User: What is the target, and where does the binder sit on it?

Reply: It is a protein from Halogeometricum borinquense containing a colicin D immunity protein domain. The site is a helical surface with adjoining loops, mixing aromatic and charged side chains. Every structure and binding effect described here is computed, not measured.

User: Here is the target sequence, possibly one domain of the protein: MENSGRHGNSAGSKKSTCLPQEISENNMAEKTIIKKYINPLQRYTEGEMSASELSTGYLEEFKNESQGFSEETYQILQNMFRKSDAYCEPEIREDVRGSIGEQELLEAATQTIKKLEERLERIDS

And here is the starting design, a 63-residue minibinder: SEEMKAAISALQEAVEELQERFNAFLQELKDSGVITAREAEEYESFGSVEFQPILKFLARLKQ

Determine whether predicted binding rises after Glu41His/Phe46Val in the binder.

Reply: No, it is predicted to fall sharply. Binder Glu41 hydrogen-bonds to target Gln75, rests against Gln78 and forms a salt bridge with Arg82, while binder Phe46 nestles against target Phe62 and Phe81. Neither replacement keeps a stable contact, and the neighbouring Ser45, Val49 and Glu50 lose interactions too. This variant cannot apportion the blame.

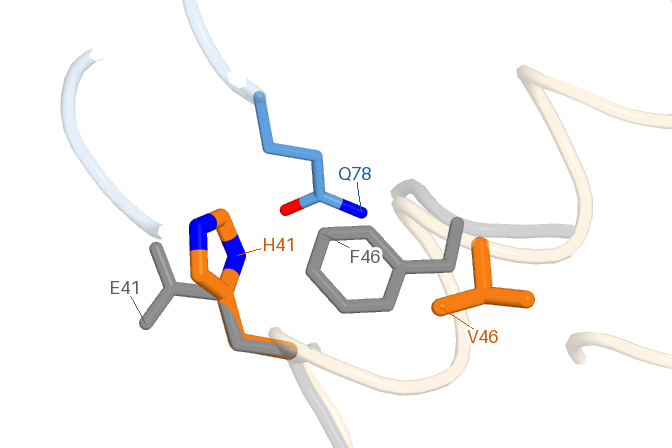
Glu41His/Phe46Val near target Gln78, with the old binder overlaid on the new pose; in close-ups, old side chains are gray, new ones orange and target residues blue. Each close-up shows one of several predicted models, with close polar atoms joined by dashes; the discussion ignores those that don't recur across predictions.

User: Judge the Phe46Thr variant: does predicted binding drop?

Reply: Yes, it drops in the prediction. The binder's phenyl ring meets target Phe62 and Phe81, whereas threonine holds onto neither. A short, branched side chain probably cannot reach this aromatic patch.

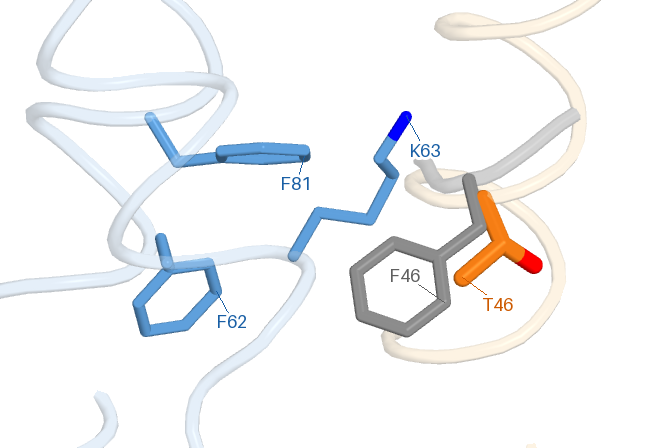
Phe46Thr with target Phe62, Lys63 and Phe81.

User: Is modelled binding worse or better with Gln12Arg/Gln63Leu?

Reply: Worse, as modelled. On the binder's first helix, Gln12 hydrogen-bonds to target Asp95, which arginine only grazes despite its opposite charge. At the binder's tail, leucine loses glutamine's faint contact with target Glu91 and Ile92. Either mutation could be responsible.

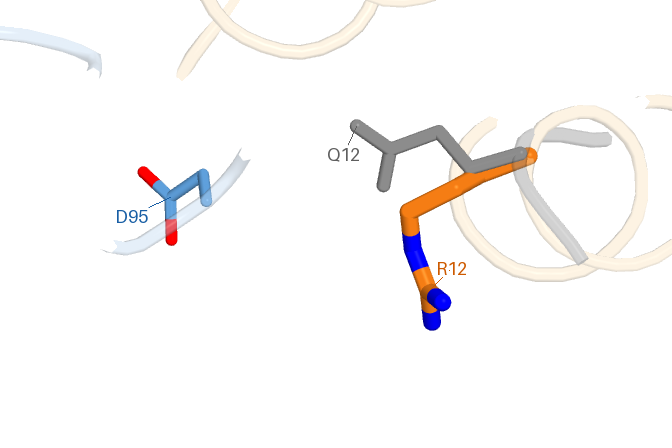
Gln12Arg with target Asp95.

User: Predict the outcome of Gln12Met/Glu16Ala on complex formation.

Reply: Complex formation is predicted to be disfavoured. Methionine lies against target Asp95 without glutamine's hydrogen bond. Alanine gives up binder Glu16's salt bridge and close contact with target Arg97. Losing that charge pair plausibly contributes, though the mutations are not separated.

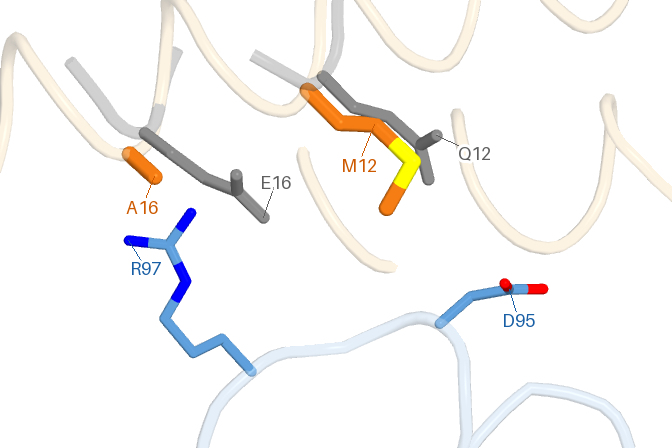
Gln12Met/Glu16Ala with target Asp95 and Arg97.

User: Does predicted binding rise after Leu55Lys?

Reply: Yes, it is predicted to rise, and this variant becomes the parent sequence. Position 55, on the binder's second helix, only brushes target Val96 with either side chain, and binder Lys56 actually loses contact with target Cys88. The contacts do not explain the gain.

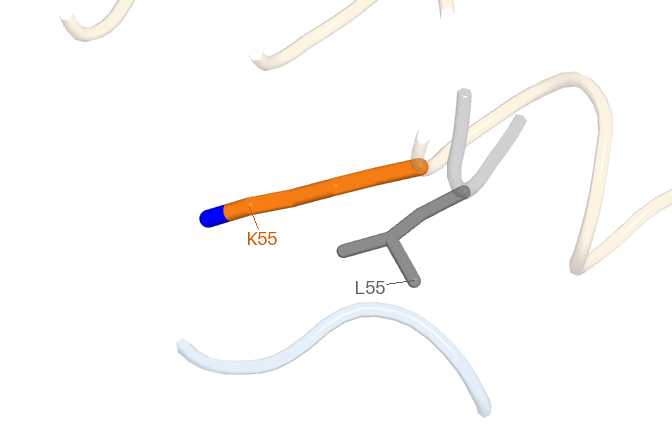
Leu55Lys, with no target residue close enough to be drawn.

User: Judge Glu41His on its own: does modelled binding drop?

Reply: Yes, it drops steeply, and no reliable bound arrangement is predicted. Histidine is mostly uncharged, so it is a poor substitute for a carboxylate that engages target Gln75 and Arg82 while lying along Gln78. This mutation alone is enough for a large predicted loss, so we keep the parent sequence.

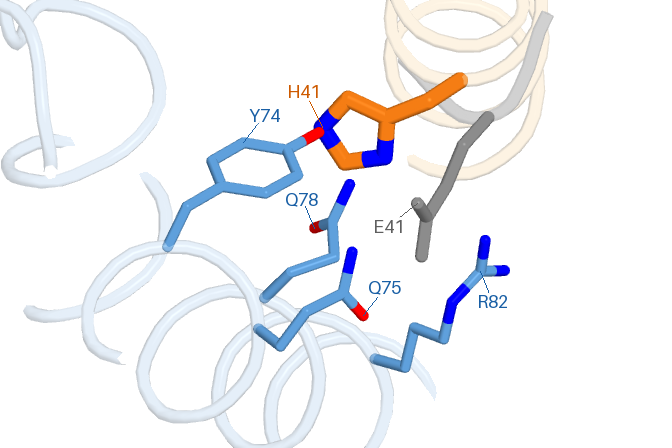
Glu41His overlaid on the parent's pose, with target Tyr74, Gln75, Gln78 and Arg82.

User: Is predicted binding worse or better with Glu20Gln/Arg60Gln?

Reply: Neither; it is predicted to be about the same. Binder Glu20 loses its salt bridge to target Arg97, and binder Arg60 loses its bridge to target Glu89, although Gln60 still leans on Ile92. These pairs seem dispensable, perhaps because water competes for them. The mutations are not carried forward.

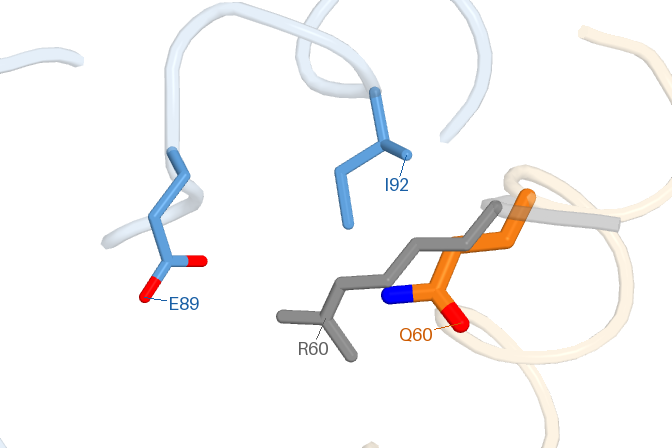
Arg60Gln with target Glu89 and Ile92.

User: What does Gln52Glu do to predicted complex formation?

Reply: Complex formation is predicted to be disfavoured. Binder Gln52 hydrogen-bonds to the backbone of target Asp85. Glutamate has a similar shape but loses that bond and brings a negative charge close to the aspartate, so repulsion is a likely cause.

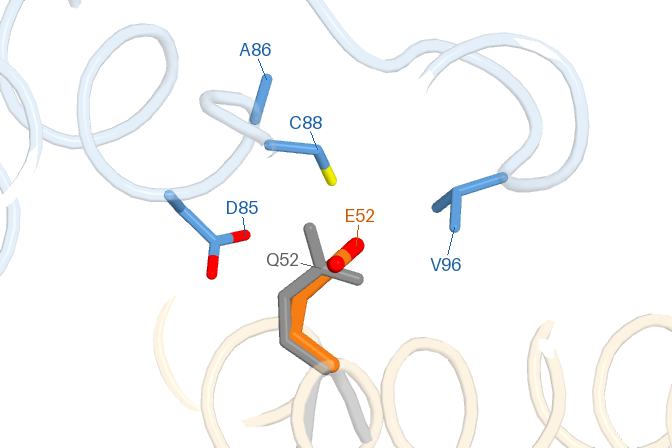
Gln52Glu with target Asp85, Ala86, Cys88 and Val96.

User: Determine whether modelled binding rises after Lys55Ala/Ala59Pro.

Reply: No, it falls a long way, and the prediction yields no trustworthy complex. In the parent sequence, Lys55 skims target Val96 and Ala59 fits against target Ile92 and Asp95. Proline lacks the backbone hydrogen a helix needs and may distort this stretch, but removing the lysine could also matter.

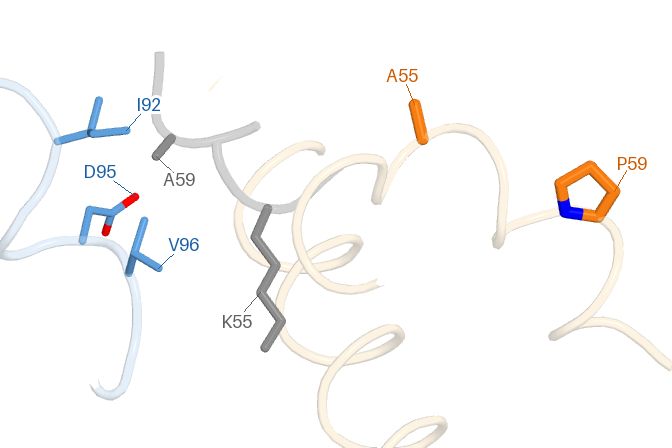
Lys55Ala/Ala59Pro overlaid on the parent's pose, with target Ile92, Asp95 and Val96.

User: Judge the Phe46His/Gln52Met variant: does predicted binding drop?

Reply: No, it is predicted to hold roughly steady, and the parent sequence stays. Histidine keeps phenylalanine's contact with target Phe81 but not Phe62 or Lys63, and binder Glu50 loses its salt bridge to Lys63. Methionine trades the hydrogen bond to target Asp85 for nonpolar contact with Val96. Both may be tolerated, or a gain may mask a loss.

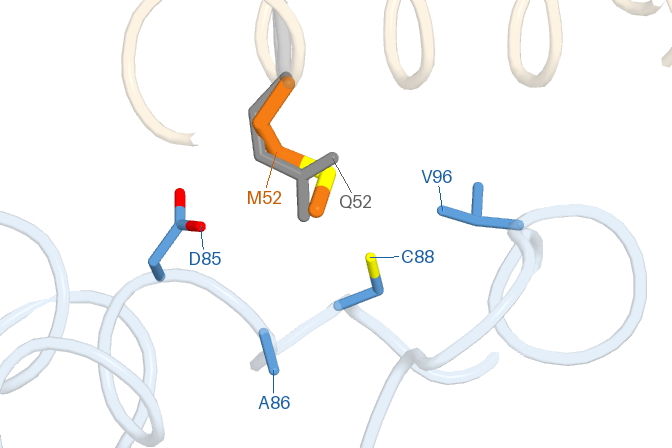
Gln52Met with target Asp85, Ala86, Cys88 and Val96.

User: Is modelled binding worse or better with Arg38Asn?

Reply: Worse, according to the prediction. Binder Arg38 forms a salt bridge with target Glu71 and lies against Tyr74, while the shorter asparagine keeps only a hydrogen bond to Glu71. Binder Glu42 also leaves Tyr74, and binder Glu44 loses its bridge to target Arg82. Arginine's reach and charge may steady this end of the helix.

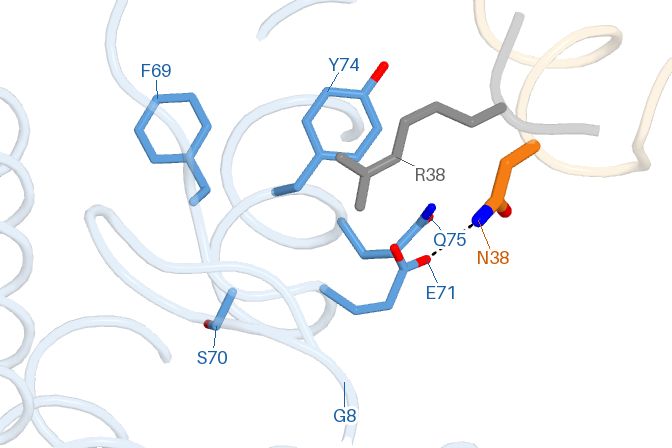
Arg38Asn with target Gly8, Phe69, Ser70, Glu71, Tyr74 and Gln75.

User: Predict the effect of Glu44Trp/Ser45Gly on complex formation.

Reply: The complex is predicted to be less favoured. Tryptophan rests against target Arg82 in place of a salt bridge. Glycine gives up serine's hydrogen bond to target Gln78 and most of its contact with Phe81. Binder Phe46 also comes away from target Phe62 and Phe81, suggesting a wider loosening that could stem from either mutation.

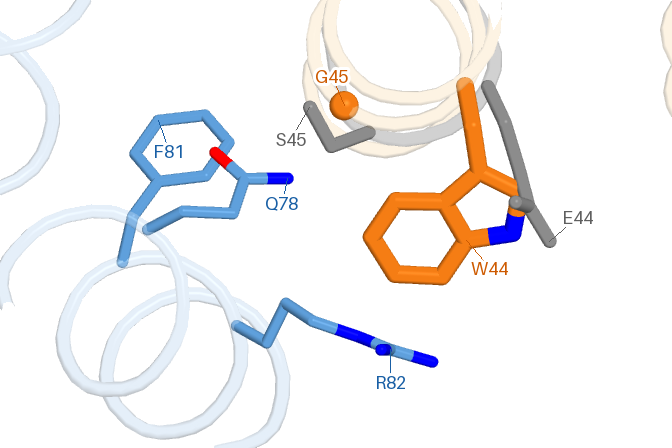
Glu44Trp/Ser45Gly with target Gln78, Phe81 and Arg82.

User: Does predicted binding rise after Gln12Glu?

Reply: No, it stays essentially flat in the prediction, so the parent sequence keeps glutamine. The hydrogen bond to target Asp95 gives way to a glancing contact. That bond therefore seems to contribute little, and its loss alone is unlikely to explain the earlier variants at binder position 12.

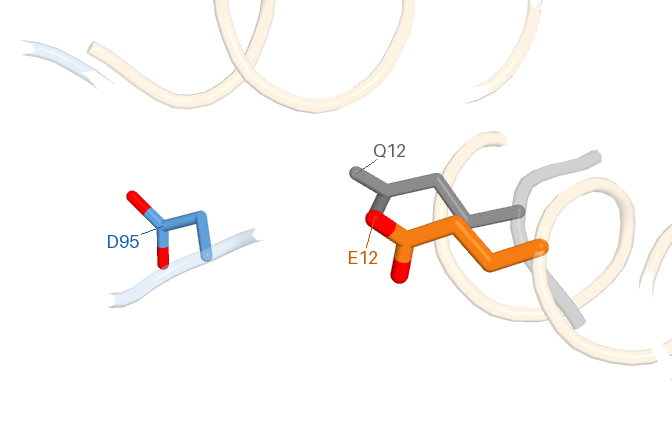
Gln12Glu with target Asp95.

User: Judge Glu42Gln: does modelled binding drop?

Reply: No, modelled binding holds about steady, and the mutation is not adopted. Both side chains lie against target Tyr74, suggesting that shape matters more than charge at this binder position.

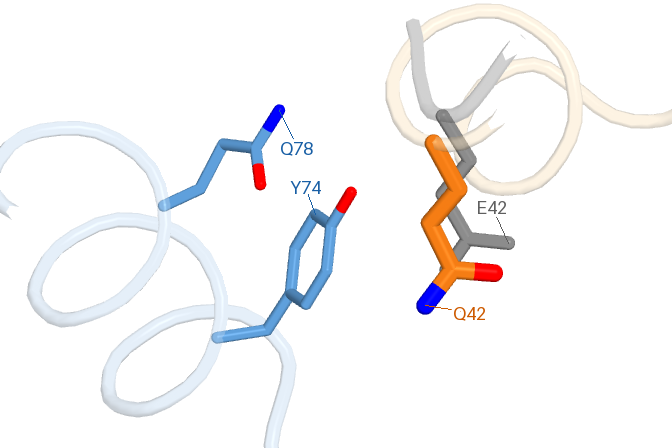
Glu42Gln with target Tyr74 and Gln78.

User: Is predicted binding worse or better with Glu39Tyr?

Reply: It is predicted to be worse. Binder Glu39 only grazes target Arg6 and His7, and tyrosine finds no lasting partner. Despite some new contacts farther along the helix, binder Glu41 loses its hydrogen bond to target Gln75, and binder Glu44 its salt bridge to target Arg82. The harm may thus be indirect.

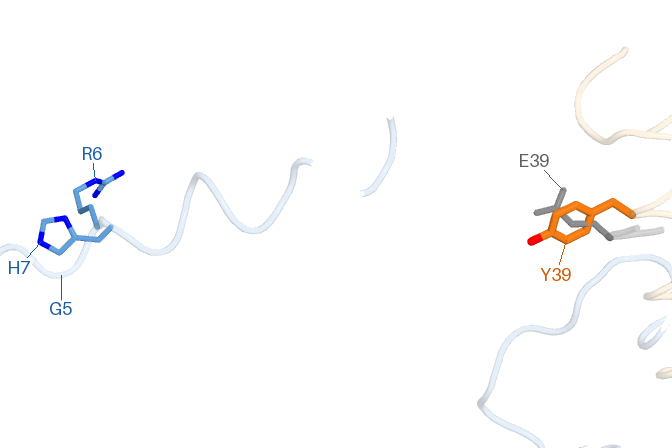
Glu39Tyr with target Gly5, Arg6 and His7.

User: Predict the outcome of Gln52Met/Lys62Ile on complex formation.

Reply: Complex formation is predicted to be favoured, and this variant becomes the parent sequence. Methionine again exchanges the hydrogen bond to target Asp85's backbone for contact with Val96. Isoleucine gives up binder Lys62's salt bridge to target Asp95 and scarcely reaches it. The new nonpolar contact is a plausible benefit, but neither mutation appears alone, so the credit is shared.

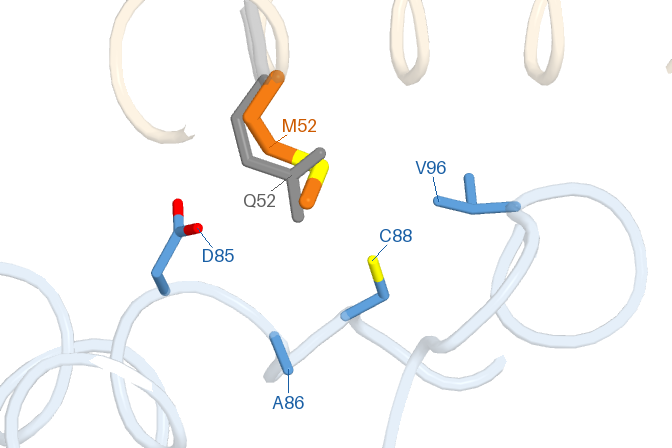
Gln52Met with target Asp85, Ala86, Cys88 and Val96.

User: Which design comes out best overall?

Reply: The one carrying Gln52Met/Leu55Lys/Lys62Ile. It is predicted to bind far better than the starting design, with a confidently modelled interface.

Its sequence is: SEEMKAAISALQEAVEELQERFNAFLQELKDSGVITAREAEEYESFGSVEFMPIKKFLARLIQ

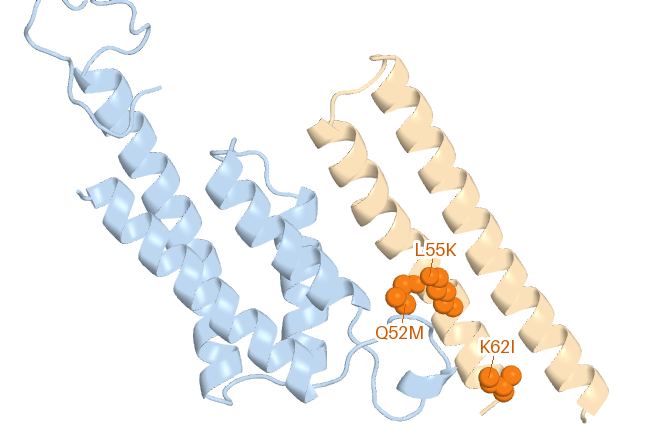
The whole final complex, with the target pale blue, the binder pale orange and side chains that differ from the start as orange spheres.

User: What does this target want from a binder?

Reply: The predictions favour an interface carried mainly by the binder's second helix. The clearest preferences are glutamate at 41, facing target Gln75, Gln78 and Arg82; an aromatic ring at 46, against target Phe81 and, with phenylalanine, Phe62; and a long, positive arginine at 38, beside target Tyr74.

The best design also retains Glu44 for target Arg82, Ser45 for Gln78, a small Ala59 against Ile92 and Glu16 against Arg97, though these change only in paired mutations. Binder Ser48, Val49, Glu50 and Lys56 add contacts but are never varied. The predictions further favour lysine at 55, for unclear reasons, and nonpolar Met52 together with Ile62. The charges at binder positions 20, 42 and 60 appear optional.

They argue against histidine at 41, short branched side chains at 46, a negative charge at 52 near target Asp85, and tyrosine at 39. With less certainty, they also discourage glycine at 45 and proline at 59, both of which may weaken the helix that presents the main contacts.